The target is arsenate reductase: MQIYHNPRCSKSRTALEQAEAFAEKQGESLEVIEYLKTPPTLAELKTLAKQLDTPLRSLVRENEDEYAQLNLAAASDDALLKAIAEHPKLLQRPVLVRDGKATIGRTPEALDAFLK

The starting antibody Fv, with VH and VL each numbered sequentially: VH: QVQLVQSGAEVKKPGASVKVSCKASGYTFKSYEMHWVRQAPGQGLEWMGTIIYKSGFTNYAQKFQGRVSMTRDTSTSTVYMELSSLRYEDTAVYYCARKPFVYLRSKSGYLPTGLDYWGQGTLVTVSS VL: QSVLTQPASVSGSPGQSITISCTGTSSGNIDIDDLSWYQQHPGKAPKLMIYEASKRPSGVSSRFSGSKSGNTASLTISGLQAEDEADYYCFSETDDDPDVFGGGTKLTVL

Predicted complex (target, then binder):
Amino acid sequence: MQIYHNPRCSKSRTALEQAEAFAEKQGESLEVIEYLKTPPTLAELKTLAKQLDTPLRSLVRENEDEYAQLNLAAASDDALLKAIAEHPKLLQRPVLVRDGKATIGRTPEALDAFLK
Amino acid sequence: QVQLVQSGAEVKKPGASVKVSCKASGYTFKSYEMHWVRQAPGQGLEWMGTIIYKSGFTNYAQKFQGRVSMTRDTSTSTVYMELSSLRYEDTAVYYCARKPFVYLRSKSGYLPTGLDYWGQGTLVTVSS
Amino acid sequence: QSVLTQPASVSGSPGQSITISCTGTSSGNIDIDDLSWYQQHPGKAPKLMIYEASKRPSGVSSRFSGSKSGNTASLTISGLQAEDEADYYCFSETDDDPDVFGGGTKLTVL
């Protein structure tokens, strides 16, 4: 299982704690990806977008200055993924990945549904 | 039940340091982080930083980076905030406040994810 | 730099409804879904009134409600009472270490 994590984000910290507890119970490993230090490549972002249980645009933080500066509201899906690759702060967090599926773990309902 | 009891008022000179304690009781400490918030006389609330009780991970407001240190003692269920190189403008009431680190269940659903319990506050006065 | 903007003051008469806004600026990239509201009476610690923009903790009167639209959160107090006279703060976190509390709003009940 993987988590795309930002330690400065409280929702990302909450999801990490729950993912660690779940991985321990399942006897599986958990890879923590600090995406601001080790940015995902465009290829990795394309894979995430395919695995995600919500629309691709949900991977983009719309409240970042770069979202407006790059006119991402009008951008295609490919342009959004390229923007995240170039500006990792745009990545919505946390993202959990398990068994070829991904979710944005920002609610207890999303975490409970995914960490089964 | 839930209590956050802070250390008493302090008077400090400019250039000194102050260390405020916040002793927690009545809840599962490892499931929470502790925030520190200050309020200068007649002013609004100012967030200073947070510490995760379980791991000791800290996140500080940039304004205080280099002057603030938050620690915890797991044996006494106590968190500490130390502010160094004190200035007159550091005169304030300093609060600790808890926030869930995980989503916690109750009979009626999930417990609140905000700063739901606060300490009584600690007045720190910086004067010559 | 994240900035949460609140009106400095609002007023209303007993029994009326009032709304306090909290708006993130273009430089204040807030998480509106994680915004909370706090009530503070003079000389006392703040009290959590609303969390996650619209959820009310147990023990908080149903006269208090929260909502959001775009980059603005709103606290609505219906059936104003004298004890509602207090300072009100919005709080949201961001990744960039800005001031995470709004400037506060003084509510006066006339």

All structures and effects on binding described here are computed predictions, not measurements.

## Design 1

The starting Fv, our first template, receives VH Tyr103→Lys/VH Tyr110→Phe/VL Thr94→Ser. Tyr103, in CDR-H3, packs against target Thr14, Thr107, Pro108 and Leu111. Tyr110 rests on target Pro108 and hydrogen-bonds to Asp112, while Thr94 has no steady partner.

Modeling suggests that the binder loses much of its affinity. No reliable pose emerges, so we cannot read new contacts. Plausibly, lysine replaces an aromatic surface poorly and phenylalanine misses the hydroxyl, but the edits cannot be separated.

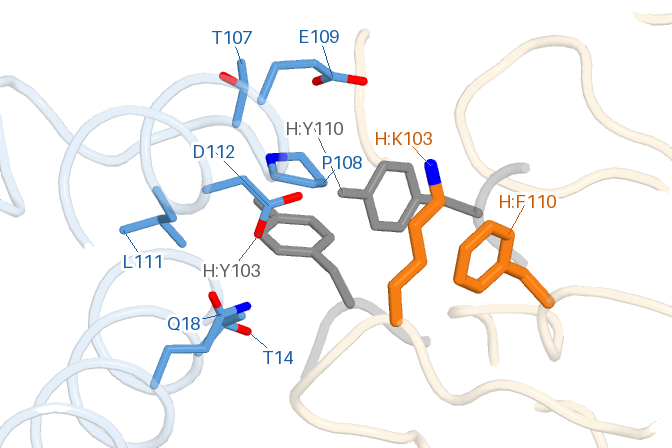
VH Tyr103→Lys/VH Tyr110→Phe near target Thr14, Pro108 and Asp112, with old side chains gray, new ones orange and target residues blue. In every panel, a dashed line is a polar contact in that particular model; the text counts only contacts that most of the models share.

## Design 2

The edits are VH Phe101→Ser/VH Tyr103→Trp/VL Asp96→Phe. Phe101 packs on target Arg13 and Glu17, its backbone bonding to Thr14. Tyr103 covers the patch around target Pro108, and Asp96 sits near the like-charged target Glu64.

Together they are predicted to help binding, and this design becomes the template. Ser101 keeps the backbone bond and hydrogen-bonds to target Glu17, Trp103 packs on target Thr14, Thr107 and Pro108, and Phe96 only grazes the target. A broader ring and relief of charge repulsion may both contribute, outweighing losses such as the VH Lys54 salt bridge to target Glu17.

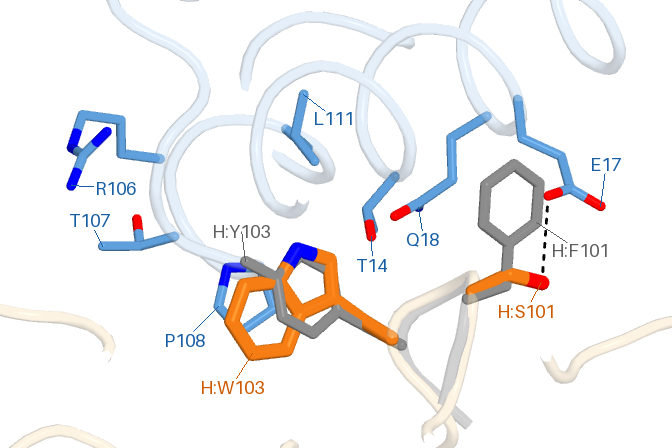
VH Tyr103→Trp/VH Phe101→Ser near target Thr14, Glu17, Thr107 and Pro108.

## Design 3

Next come VH Ser101→Leu/VL Phe96→Tyr/VL Pro98→Val. Ser101 bonds to target Thr14 and Glu17, and both VL residues brush target Arg8.

When these edits enter the template, predicted binding holds steady, and they are not kept. Leu101 packs on target Arg13 and Glu17, while the VL replacements remain peripheral. Phenylalanine, serine and leucine all make the backbone bond to target Thr14, which may explain this position's tolerance.

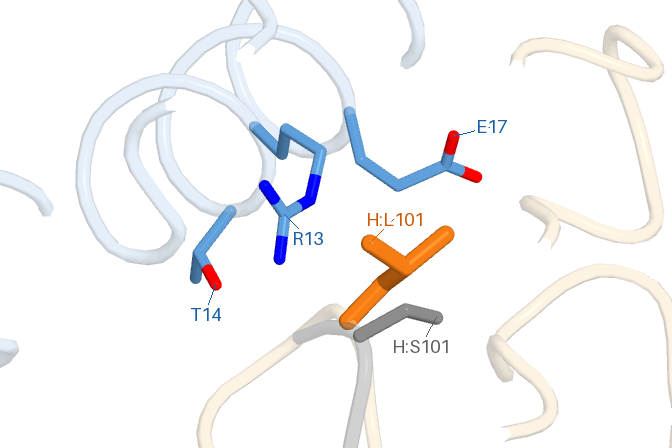
VH Ser101→Leu beside target Arg13, Thr14 and Glu17.

## Design 4

The single edit VH Thr113→Tyr changes a CDR-H3 residue that has no steady target contact.

With it in place, predicted binding is stronger than for the template, and the edit is carried forward. Tyr113 packs against target Ser10, Lys11 and Thr14, hydrogen-bonding to Thr14 and to the backbone of Ser10 and Lys11. VH Trp103 also gains contacts with target Lys11 and Gln18. Here the credit belongs to one edit: tyrosine apparently reaches a helix that threonine cannot, offering both a ring and a hydroxyl.

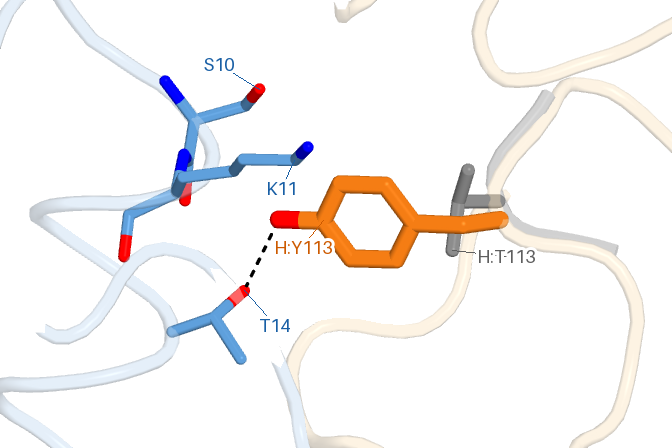
VH Thr113→Tyr beside target Ser10, Lys11 and Thr14.

## Design 5

This design combines VH Val102→Ile/VH Tyr110→Ile/VL Ser26→Thr. Val102 packs on target Glu17 and Gln18, Tyr110 engages target Pro108 and Asp112, and Ser26 skims target Asp65.

After these edits, the binder is expected to hold on more loosely, so the template stays. The pose shifts: Ile102 moves to target Ser10 and Lys11, Ile110 scarcely reaches target Pro108, and VH Lys99 loses its bond to target Ser10. Removing Tyr110 is a reasonable suspect, since isoleucine supplies neither its flat ring nor its hydrogen bond.

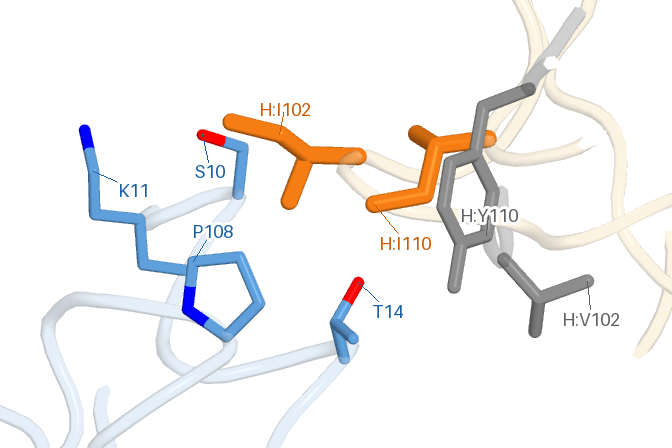
VH Val102→Ile/VH Tyr110→Ile near target Ser10, Lys11, Thr14 and Pro108, with the old binder laid onto the new pose.

## Design 6

The edits are VH Lys30→Arg/VL Asp33→Ser/VL Asp34→Asn. Lys30 grazes target Glu17. In CDR-L1, Asp33 lies at the edge of target Lys11 and Arg106, and Asp34 forms salt bridges with both.

Modeling suggests a loss of affinity, and the edits are dropped. The pose shifts, Arg30 and Ser33 have no steady contacts, and Asn34 only brushes target Lys11. The likely cost is the removal of negative charge facing a basic patch.

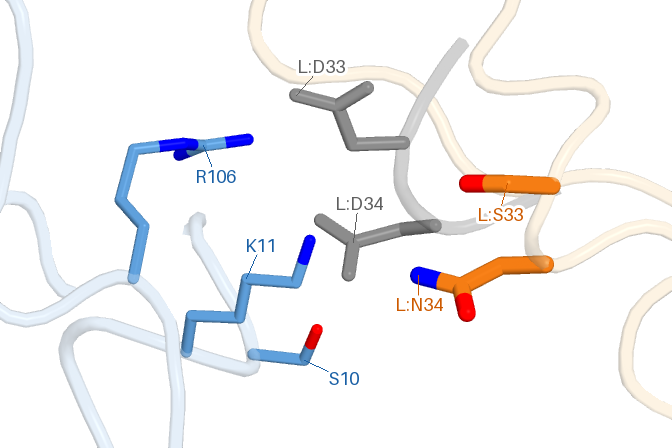
VL Asp34→Asn/VL Asp33→Ser near target Ser10, Lys11 and Arg106.

## Design 7

Now VH Val102→Ile is tested alone, at the position that packs on target Glu17 and Gln18.

It is predicted neither to help nor to hurt binding, and the template is unchanged. Isoleucine touches the same residues as valine, so its extra carbon seems to add little. Notice that this points to the other edits, or their combination with this one, as the cause of the decline in design 5.

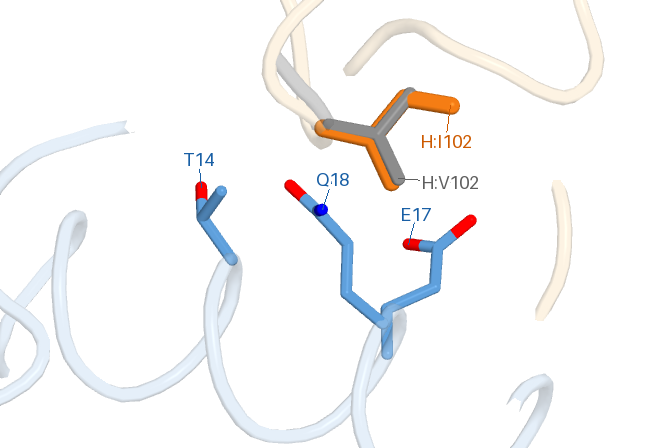
VH Val102→Ile beside target Thr14, Glu17 and Gln18.

## Design 8

Here the edits are VH Val102→Ile/VH Leu104→Ile/VL Asn29→Lys. Val102 lies against target Glu17 and Gln18, and Leu104 has no steady contact. Asn29 packs on target Asn63 and Glu64 and bonds to the Asn63 backbone.

When they are introduced, predicted binding improves, giving a new template. Ile102 keeps the same partners and Ile104 still has none, but Lys29 forms a salt bridge with target Asp65. VL Asp95 loses its bridge to target Arg61. A positive charge beside the acidic Glu64 and Asp65 is the likeliest source of the gain, though Lys29 is never tested alone.

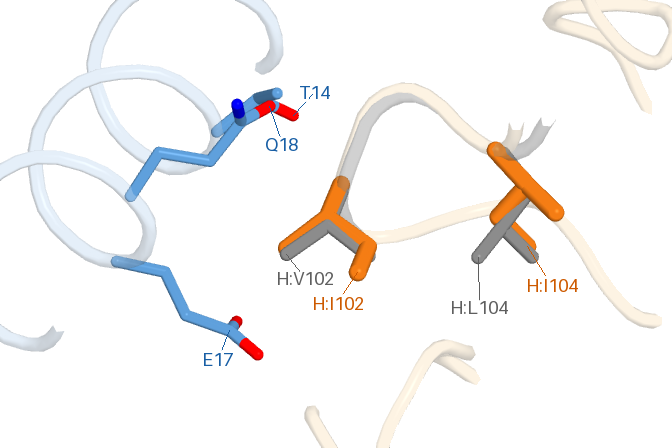
VH Val102→Ile/VH Leu104→Ile near target Thr14, Glu17 and Gln18.

## Design 9

The template receives VH Ile102→Asn/VH Arg105→Asn/VL Asp95→Trp. Ile102 packs on target Glu17 and Gln18, Arg105 pairs with target Asp112, and Asp95 is close to target Glu64.

With these in place, predicted binding is far weaker, and the design is set aside. The model finds no dependable pose. Lost packing, a lost salt bridge or the bulk of tryptophan could each be responsible.

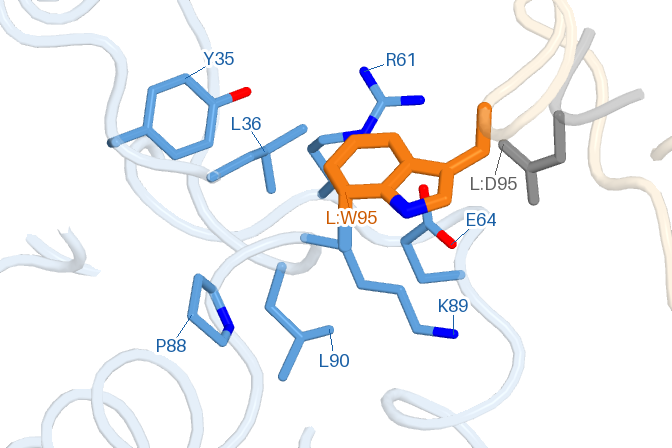
VL Asp95→Trp near target Arg61, Glu64 and Lys89.

## Design 10

The edits are VH Arg105→Asn/VL Ser26→His/VL Pro98→Asp. Arg105 makes the salt bridge to target Asp112, Ser26 grazes target Asp65, and Pro98 packs on target Arg8.

Afterward, the modeled binder holds on much more loosely, so the template stands. None of the new residues makes steady contact, and VH Phe57 loses its packing on target Arg13. Both designs carrying Asn105 fare badly, which suggests that the salt bridge matters, although replacing proline may also unsettle CDR-L3.

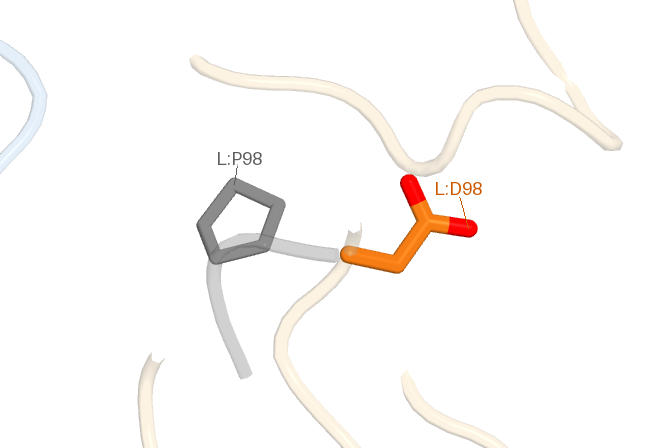
VL Pro98→Asp, with the old binder laid onto the new pose and no target residue close enough to draw.

## Design 11

This design carries VH Ile102→Gln/VH Tyr113→Leu/VL Pro98→Gln. Ile102 rests on target Glu17 and Gln18, Tyr113 engages target Ser10, Lys11 and Thr14, and Pro98 lies against target Arg8.

Modeling suggests a large drop in affinity, and nothing is kept. Gln102 makes only glancing contact, while Leu113 and Gln98 make no steady contact. Given design 4, losing the tyrosine probably explains part of this: leucine is shorter and has no hydroxyl.

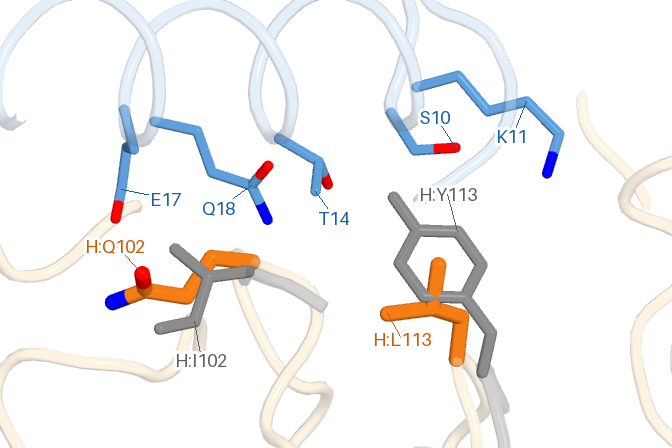
VH Tyr113→Leu/VH Ile102→Gln near target Ser10, Lys11, Thr14, Glu17 and Gln18.

## Design 12

Next are VH Tyr113→Trp/VL Lys29→Arg/VL Asp34→Asn. Tyr113 bonds to target Ser10, Lys11 and Thr14, Lys29 pairs with target Asp65, and Asp34 bridges to target Lys11 and Arg106.

The combination is predicted to hurt binding severely and is discarded. Trp113 still touches target Ser10 and Thr14 but loses the bonds to Lys11 and Thr14. Arg29 bonds to the target Asn63 backbone instead of Asp65, and Asn34 packs on target Lys11 without salt bridges. Each edit looks conservative, yet each gives up a specific polar interaction, and those losses may add up.

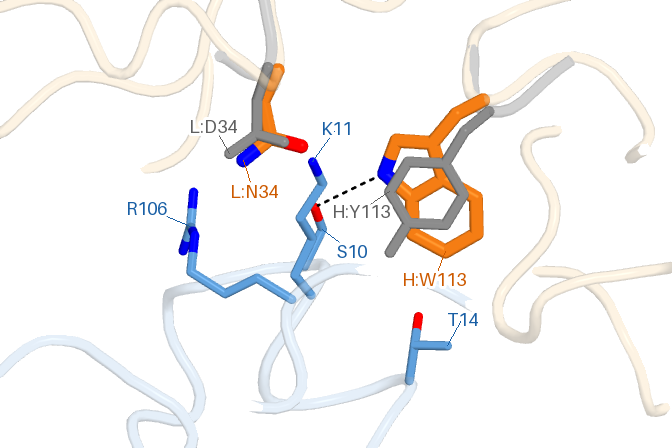
VH Tyr113→Trp/VL Asp34→Asn near target Ser10, Lys11, Thr14 and Arg106.

## Design 13

VH Lys107→Pro alters a CDR-H3 residue with no steady target partner.

When it is introduced, predicted binding holds steady, and the template is retained. Proline makes no steady contact either, and the loop apparently accommodates its constrained backbone.

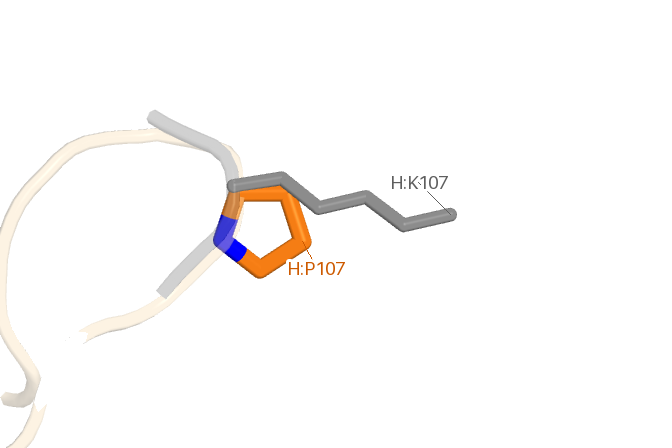
VH Lys107→Pro, with no target residue close enough to draw.

## Design 14

VH Ser31→Asn changes a CDR-H1 residue that does not steadily touch the target.

With it in place, predicted binding is about the same, so it is not adopted. Asparagine likewise finds no partner, which probably explains the indifference.

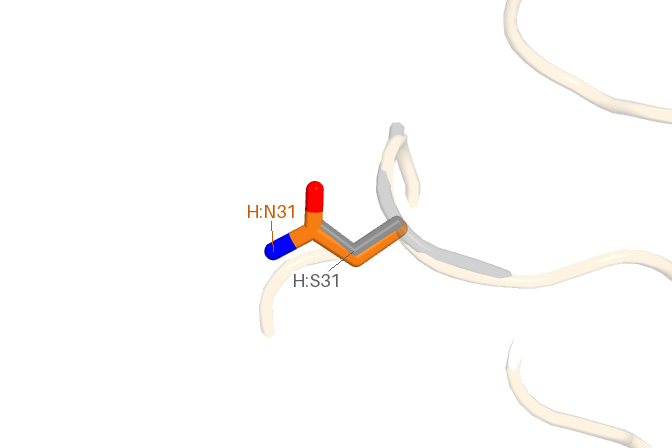
VH Ser31→Asn, with no target residue near enough to show.

## Design 15

VL Asp97→Glu lengthens a CDR-L3 side chain that brushes target Arg8.

After this edit, the binder is expected to hold on about as tightly, and the template stays. Glu97 also just brushes target Arg8. Opposite charges seem to offer little unless they are positioned to pair.

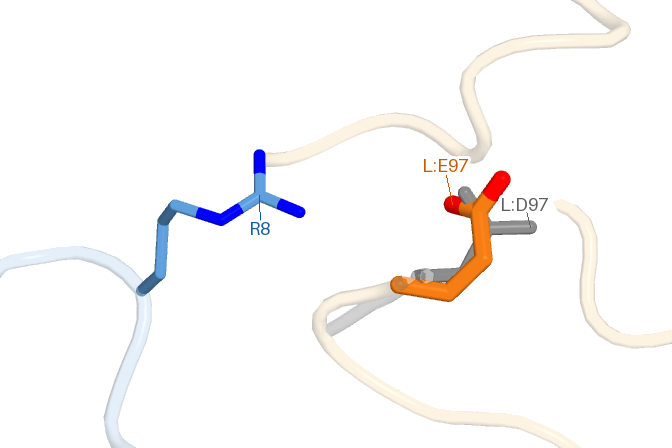
VL Asp97→Glu near target Arg8.

## Design 16

The edits are VH Ser31→Asn/VH Phe57→Tyr/VL Asp31→Gly. Ser31 has no steady contact, Phe57 packs on target Pro7 and Arg13, and Asp31 forms salt bridges with target Arg93 and Arg106.

Modeling suggests that the binder retains its affinity, and the template is unchanged. Tyr57 preserves the ring packing, while Gly31 merely grazes target Asn63. The Asp31 bridges vanish, as does the one from VL Asp34 to target Arg106. The contacts do not explain why this costs so little.

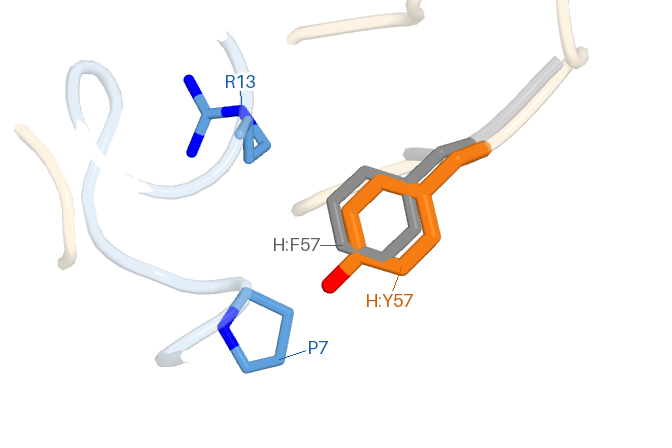
VH Phe57→Tyr beside target Pro7 and Arg13.

## The final design and the target's preferences

The best overall is design 8, predicted to bind far better than the starting Fv, with a confidently modeled interface. It carries VH Phe101→Ser/Val102→Ile/Tyr103→Trp/Leu104→Ile/Thr113→Tyr and VL Asn29→Lys/Asp96→Phe.

Its sequence is: VH: QVQLVQSGAEVKKPGASVKVSCKASGYTFKSYEMHWVRQAPGQGLEWMGTIIYKSGFTNYAQKFQGRVSMTRDTSTSTVYMELSSLRYEDTAVYYCARKPSIWIRSKSGYLPYGLDYWGQGTLVTVSS VL: QSVLTQPASVSGSPGQSITISCTGTSSGKIDIDDLSWYQQHPGKAPKLMIYEASKRPSGVSSRFSGSKSGNTASLTISGLQAEDEADYYCFSETDFDPDVFGGGTKLTVL

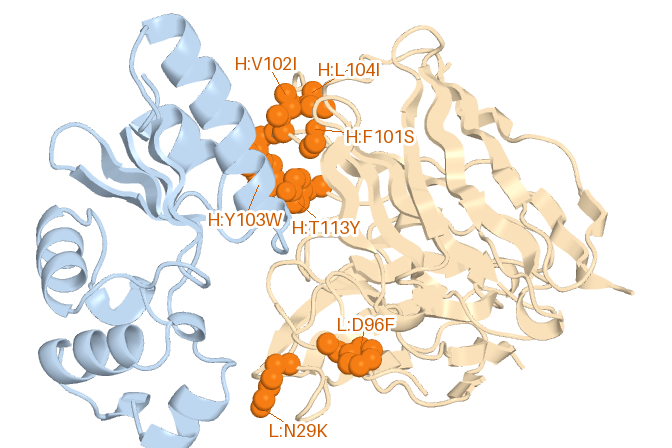
The whole final complex, with the target pale blue, the binder pale orange and side chains that differ from the start as orange spheres.

The predictions favor a CDR-H3 that covers the target helix from Ser10 to Gln18 and the patch around Pro108. The clearest preference is tyrosine at VH 113. Evidence from combined edits supports a large aromatic at VH 103, tyrosine at VH 110, and valine or isoleucine at VH 102. Serine or leucine serves at VH 101, and phenylalanine or tyrosine at VH 57.

Around this core, the predictions favor matched charges: VH Arg105 for target Asp112, VL Lys29 for target Asp65, and VL Asp34 for target Lys11. VH Glu33 also pairs with target Arg13, though it is never varied. Not every salt bridge appears essential, as VL Asp31 shows.

They argue against neutralizing VH Arg105 or VL Asp34, replacing VH Tyr110 or Tyr113, and putting polar side chains at VH 102 or VL 98, although these warnings come from grouped edits. Similar-looking substitutes deserve caution wherever they give up the hydrogen bonds or salt bridges of these key residues.